Designing a minibinder against a Nonomuraea DUF3224 domain-containing protein

The target is a DUF3224 domain-containing protein from Nonomuraea.

Target sequence: MSFTWGGLTEGPVTFAEEQPPADAVTHTSSVVVLTMDRQDIGPQVEGGPAVFATLMTERFTGGIEGTGHADHVRVMQPDGSQIVAGVERVVGTIDGRSGSFVLTSYGYGDRPGAGRGFWTVVPGSGTGELAGLRGRGTFTVALGPDGTWRAEDSFTHWFDK

Starting binder sequence: MSEEIRERMRAVARNGGRMGFFRDDREAIAFLRGLFPDEVDTPEFEEAEEEFLRIYRRERRRR

All structures and binding outcomes described here come from computation, not from measurement.

1. How does N15Q, in the binder's first helix, compare with the starting design? It ranks about the same, so the starting design remains the incumbent. The longer glutamine still rests against the target's G147 and T148 but gives up asparagine's hydrogen bond to the G147 backbone. That bond appears to contribute little.

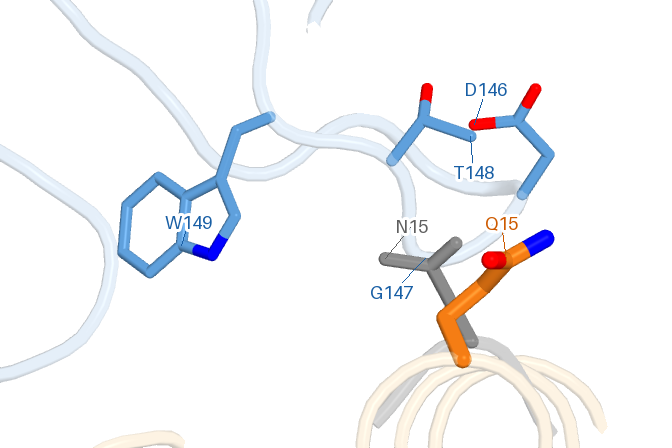
N15Q is shown near the target's G147 and T148, with the old side chain gray, the new one orange and target residues blue. These views use one predicted model apiece and draw its polar contacts as dashes; a bond that most other predictions lack is treated as absent in the text.

2. What does F31L do in the binder's second helix? The variant is predicted to bind far more weakly and is dropped. Leucine touches the target's P112 and W149 just as phenylalanine does, so the contacts alone do not explain the drop. A flat aromatic ring may fit against proline and tryptophan more closely than a smaller, branched side chain can.

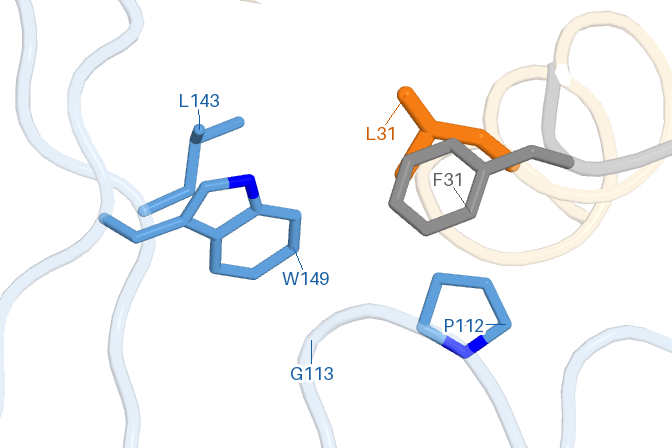
F31L is shown with the target's P112, G113, L143 and W149.

3. How does the first helix respond to M19F? This design ranks lower, and the incumbent stays. Methionine lies along the target's strand from V33 to M36, whereas phenylalanine misses V33. The binder's R63 also loses its hydrogen bond to the target's M36 backbone. A rigid ring may follow this strand less easily than a flexible chain.

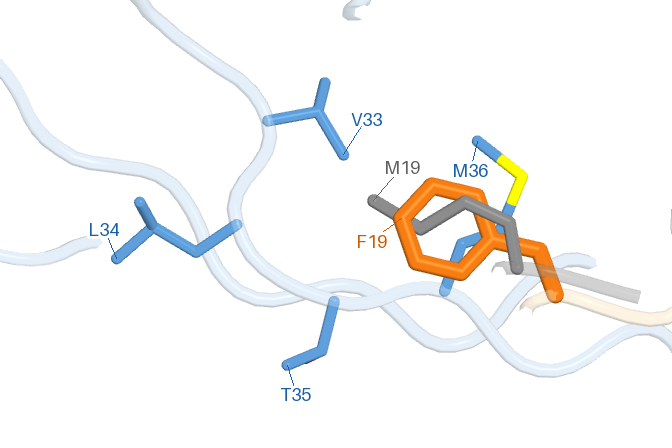
M19F is shown beside the target's V33, L34, T35 and M36.

4. What happens with L35I, in the second helix? Predicted binding is essentially unchanged, and the mutation is not kept. Isoleucine meets the target's P112 and L143 as leucine does, suggesting that this nonpolar patch is indifferent to where the side chain branches.

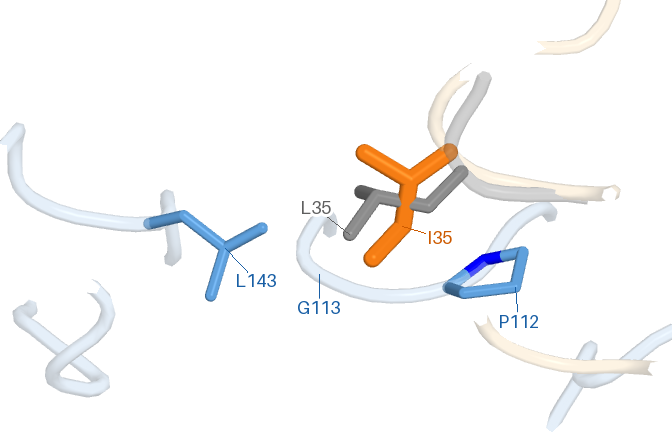
L35I is shown with the target's P112, G113 and L143.

5. Where does M19Q leave the design? It ranks level with the incumbent, which is retained. Of methionine's partners on the target strand, glutamine keeps only M36, and the hydrogen bonds from the binder's R23 and R63 disappear. Since these losses are tolerated, the trouble with M19F probably lies in the ring's bulk or stiffness rather than in the missing contacts.

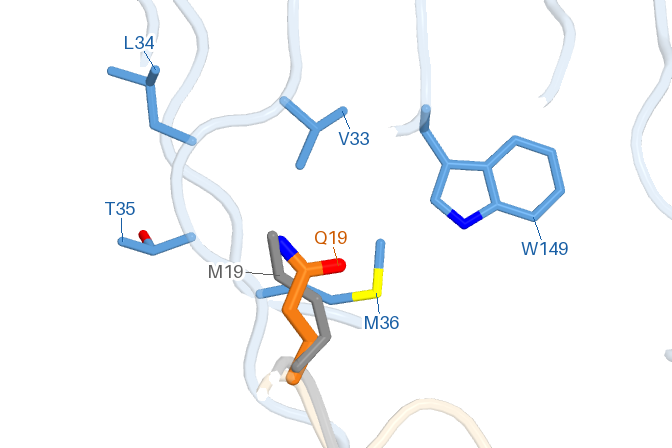
M19Q is shown with the target's V33 to M36 and W149.

6. What is the effect of A11L, in the first helix? The variant is predicted to bind worse and is set aside. Both side chains touch the target's D146, so no change of partner accounts for the result. One plausible reading is that leucine crowds this loop and presses a greasy group against a carboxylate that prefers water.

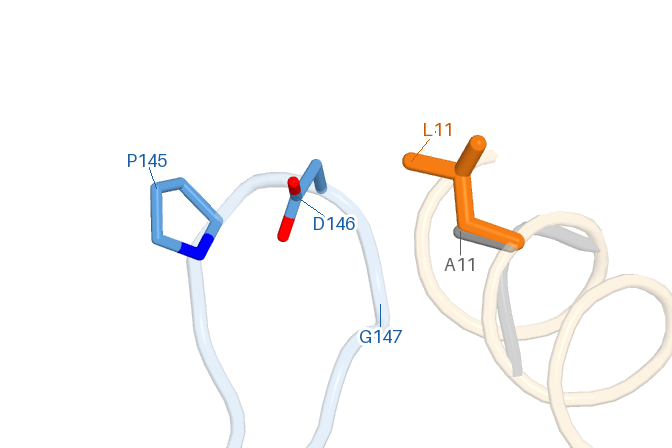
A11L is shown next to the target's P145, D146 and G147.

7. How does L35Y fare? It is predicted to bind more tightly and becomes the incumbent. Tyrosine keeps leucine's contacts with the target's P112 and L143 and extends to G113, which the binder's F31 now touches too. Glycine leaves its backbone exposed, so a broad ring may cover this stretch of loop more fully.

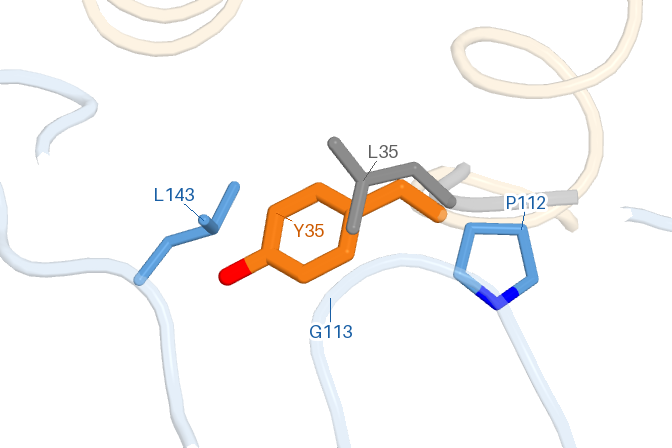
L35Y is shown against the target's P112, G113 and L143.

8. What follows from Y35Q at the same position? The design ranks far lower, so tyrosine stays. Glutamine still reaches the target's P112 and L143 but not G113, and the binder's F31 loses touch with G113 and L143. A polar amide probably suits this nonpolar surface poorly and may give the neighboring phenylalanine less support.

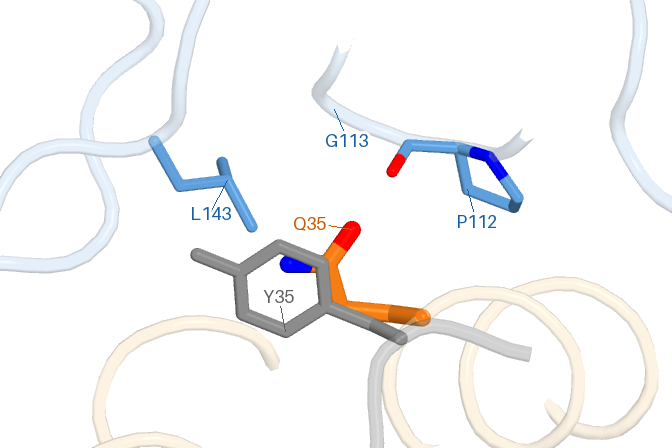
Y35Q is shown with the target's P112, G113 and L143.

9. And how does Y35N compare with the incumbent? It is predicted to bind more weakly and is discarded. Asparagine stays against the target's L143 and forms a hydrogen bond to the P112 backbone, but tyrosine's nonpolar contact with P112 and G113 is gone. The new bond may soften the penalty relative to glutamine, though it does not seem to repay the lost hydrophobic surface.

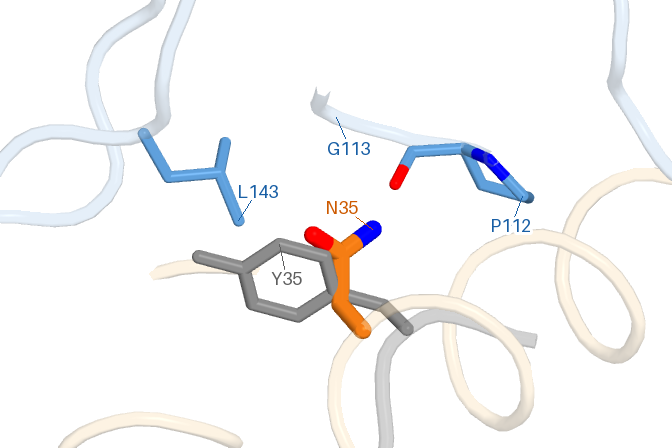
Y35N is shown near the target's P112, G113 and L143.

10. What does F21Q do in the loop between the binder's helices? The design ranks higher, and the new incumbent carries L35Y + F21Q. Phenylalanine touches the target's M36, F52, R74, M76 and W149. Glutamine keeps only W149 from that group but adds a hydrogen bond to it, while the backbone hydrogen bond to the target's R38 persists. The binder's R18 also gains a bond to the target's L34 backbone. A well-placed polar partner for the tryptophan appears to be worth more here than broad nonpolar contact.

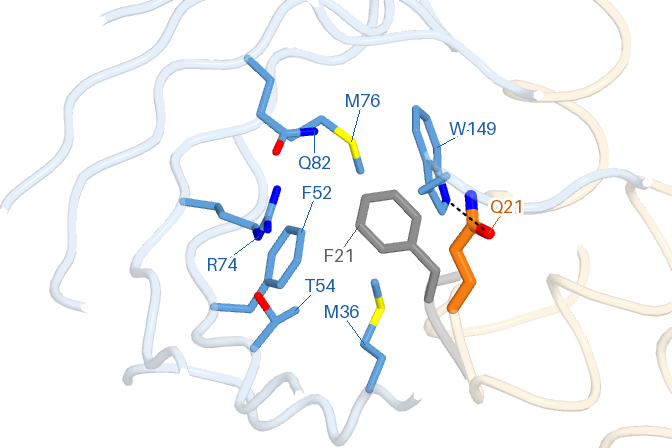
F21Q is shown among the target's M36, F52, R74, M76 and W149.

11. How does M19W perform in this background? It is predicted to bind much worse, and methionine is kept. Tryptophan trades the target's L34 for W149, and the binder loses the hydrogen bonds from Q21 to W149 and from R18 to L34. New polar contacts elsewhere, including a salt bridge from the binder's R63 to the target's D37, do not compensate. The bulky indole probably intrudes on the arrangement around W149.

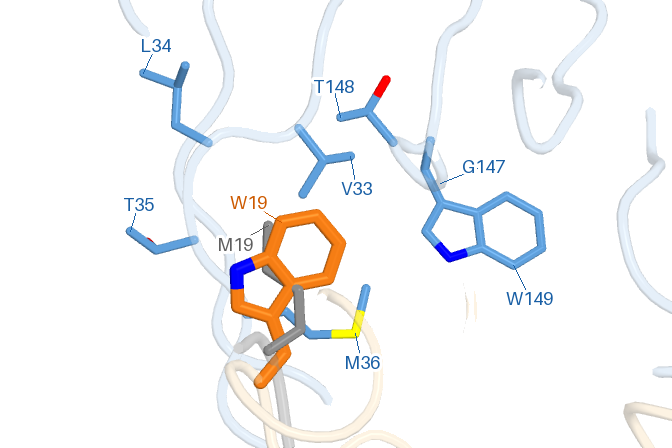
M19W is shown with the target's V33 to M36, G147, T148 and W149.

12. What does F31L do with Q21 and Y35 now in place? Again the design ranks much lower and is dropped. Phenylalanine spans the target's P112, G113, L143 and W149, while leucine keeps only P112 and picks up M76. The binder's Y35 comes into contact with W149 instead. Large losses in both backgrounds suggest that the ring at position 31 anchors the interface.

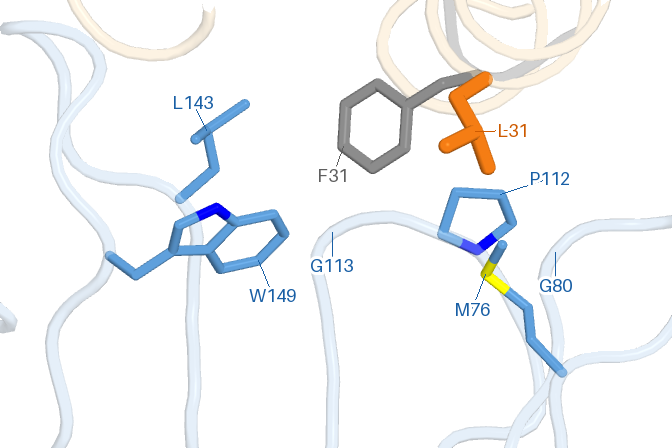
F31L is shown with the target's M76, P112, G113, L143 and W149.

13. What comes of E27F, in the second helix? The variant is predicted to bind far more weakly, leaving the incumbent in place. Glutamate forms a salt bridge with the target's R38 and touches M76. Phenylalanine keeps M76 and adds A50, Q77 and P78, but cannot pair with the arginine. The backbone bond from the binder's Q21 to R38 also goes, as does the salt bridge from its R26 to the target's E46. Losing the hold on R38 is a likely cause.

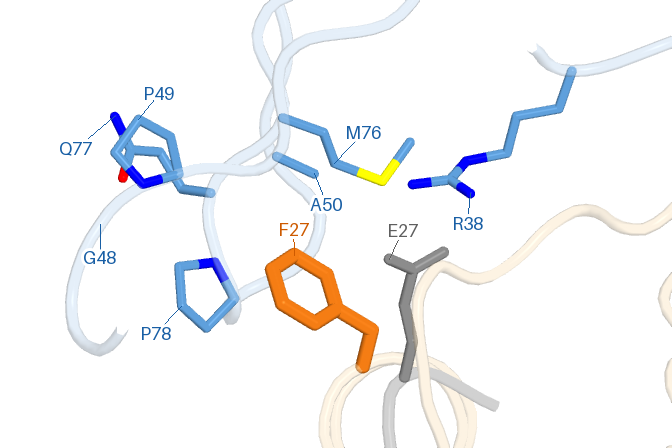
E27F is shown near the target's R38, A50, M76, Q77 and P78.

14. How does the binder's loop take F22L? The design ranks lower and is not carried forward. Phenylalanine only grazes the target's R38, whereas leucine settles against M76. Next door, the binder's Q21 trades its close fit against the target's W149 for contact with M36 and F52. The ring may therefore matter mainly for shaping the loop and positioning Q21.

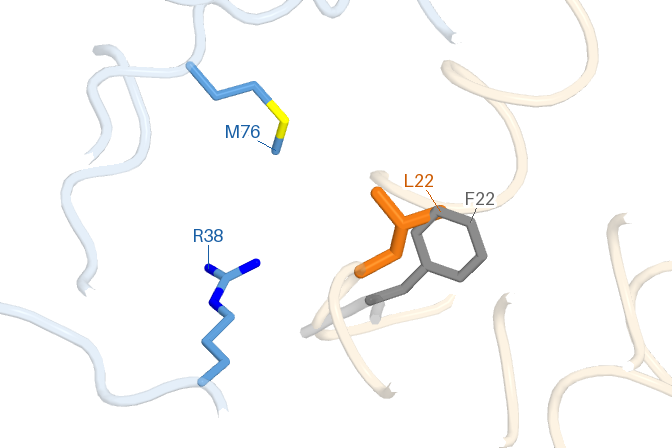
F22L is shown with the target's R38 and M76.

15. What is the result of Q21L? Predicted binding is weaker, so glutamine remains. Leucine preserves the backbone bond to the target's R38 and still leans on W149, but its side chain cannot form a hydrogen bond. The bond from the binder's R18 to the target's L34 also disappears. The result supports the idea that glutamine's amide is useful here.

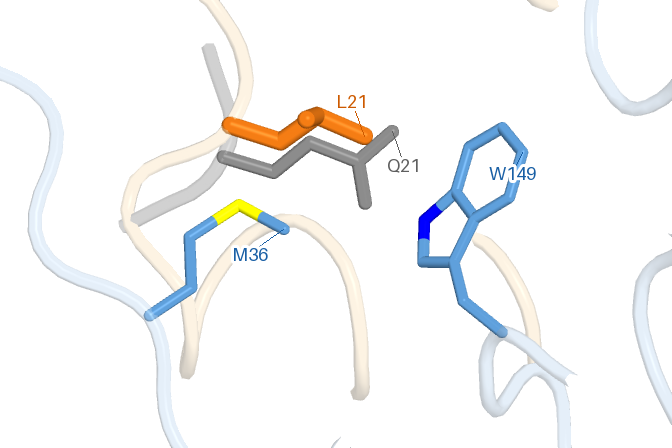
Q21L is shown beside the target's M36 and W149.

16. And what of Q21N? It ranks below the incumbent and is also set aside. Asparagine keeps the backbone bond to the target's R38 but neither touches W149 nor bonds to it. A new salt bridge from the binder's R23 to the target's D40 does not make up the difference. With one carbon fewer than glutamine, asparagine seems to offer the same chemistry without the reach.

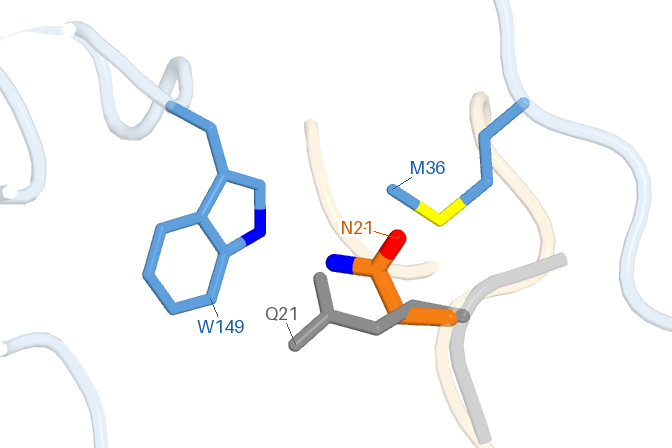
Q21N is shown with the target's M36 and W149.

17. How does Y35V compare? It is predicted to bind about as well as the incumbent, which keeps its tyrosine. Valine touches the target's P112 and L143 but not G113, and the salt bridge from the binder's R26 to the target's E46 lapses. The ring and its G113 contact thus look dispensable in this background. Hydrophobic character better explains the pattern at position 35, although the contacts do not show why valine matches tyrosine when leucine earlier falls short.

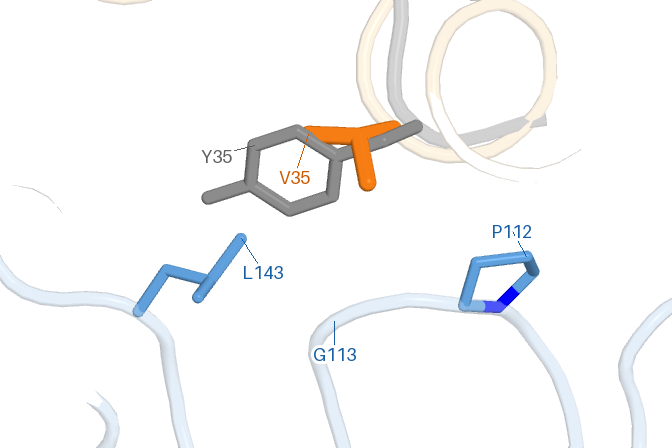
Y35V is shown against the target's P112, G113 and L143.

18. What does R26A change in the second helix? The ranking hardly moves, and the incumbent stands. Arginine forms a salt bridge with the target's E46, while alanine makes no lasting contact with the target. This charge pair appears to add little, perhaps because water competes for it, and its loss is unlikely to explain the E27F result.

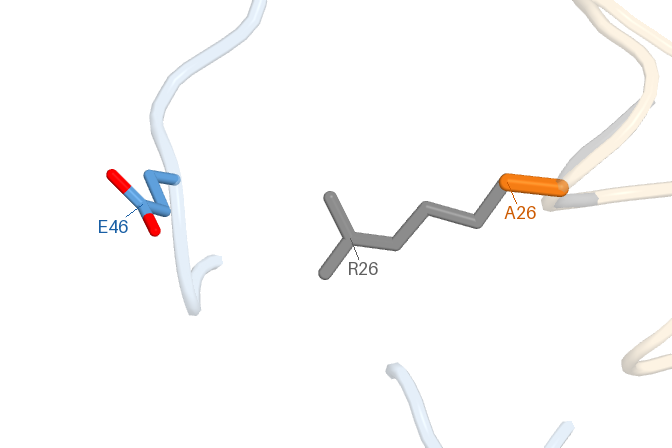
R26A is shown near the target's E46.

19. How does F22W turn out? Predicted binding is much the same, so phenylalanine stays. Tryptophan likewise only brushes the target's R38. Set beside F22L, this suggests that either aromatic ring can support the loop. The bond from the binder's R18 to the target's L34 is lost without evident cost, so it probably does not drive the outcomes at position 21.

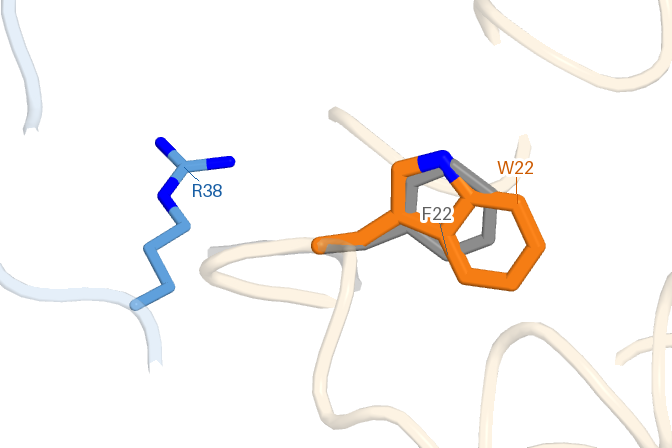
F22W is shown beside the target's R38.

The best design overall carries F21Q + L35Y. It ranks far higher than the starting design, and its interface is predicted with confidence.

Final binder sequence: MSEEIRERMRAVARNGGRMGQFRDDREAIAFLRGYFPDEVDTPEFEEAEEEFLRIYRRERRRR

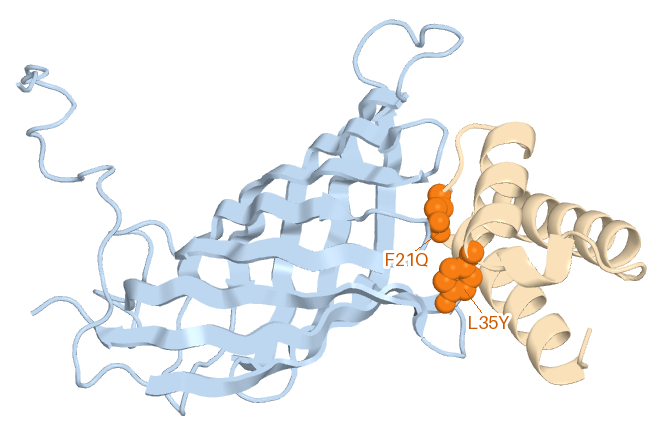
The whole final complex is shown with the target pale blue, the binder pale orange and the side chains changed by F21Q + L35Y as orange spheres.

The predictions favor a binder that covers the target's patch of P112, G113, L143 and W149 with nonpolar side chains while making well-placed polar contacts to W149 and R38. On the binder, that means phenylalanine at position 31 and a hydrophobic residue at 35, where tyrosine and valine fare similarly. Position 21 does best with glutamine, long and polar enough to hydrogen-bond to the target's W149, and position 27 with glutamate, paired with the target's R38. Around these, the predictions favor an aromatic ring at binder position 22, a slim, flexible side chain at 19 and a small one at 11, while positions 15 and 26 tolerate the changes tried.

The changes to avoid, as modelled, are leucine at binder positions 11, 21, 22 or 31, aromatic rings at 19, amides at 35, a shortened amide at 21, and trading the charge at 27 for nonpolar bulk. Against this target, the predictions reward side chains matched to their partners in shape and chemistry more than they reward additional contacts.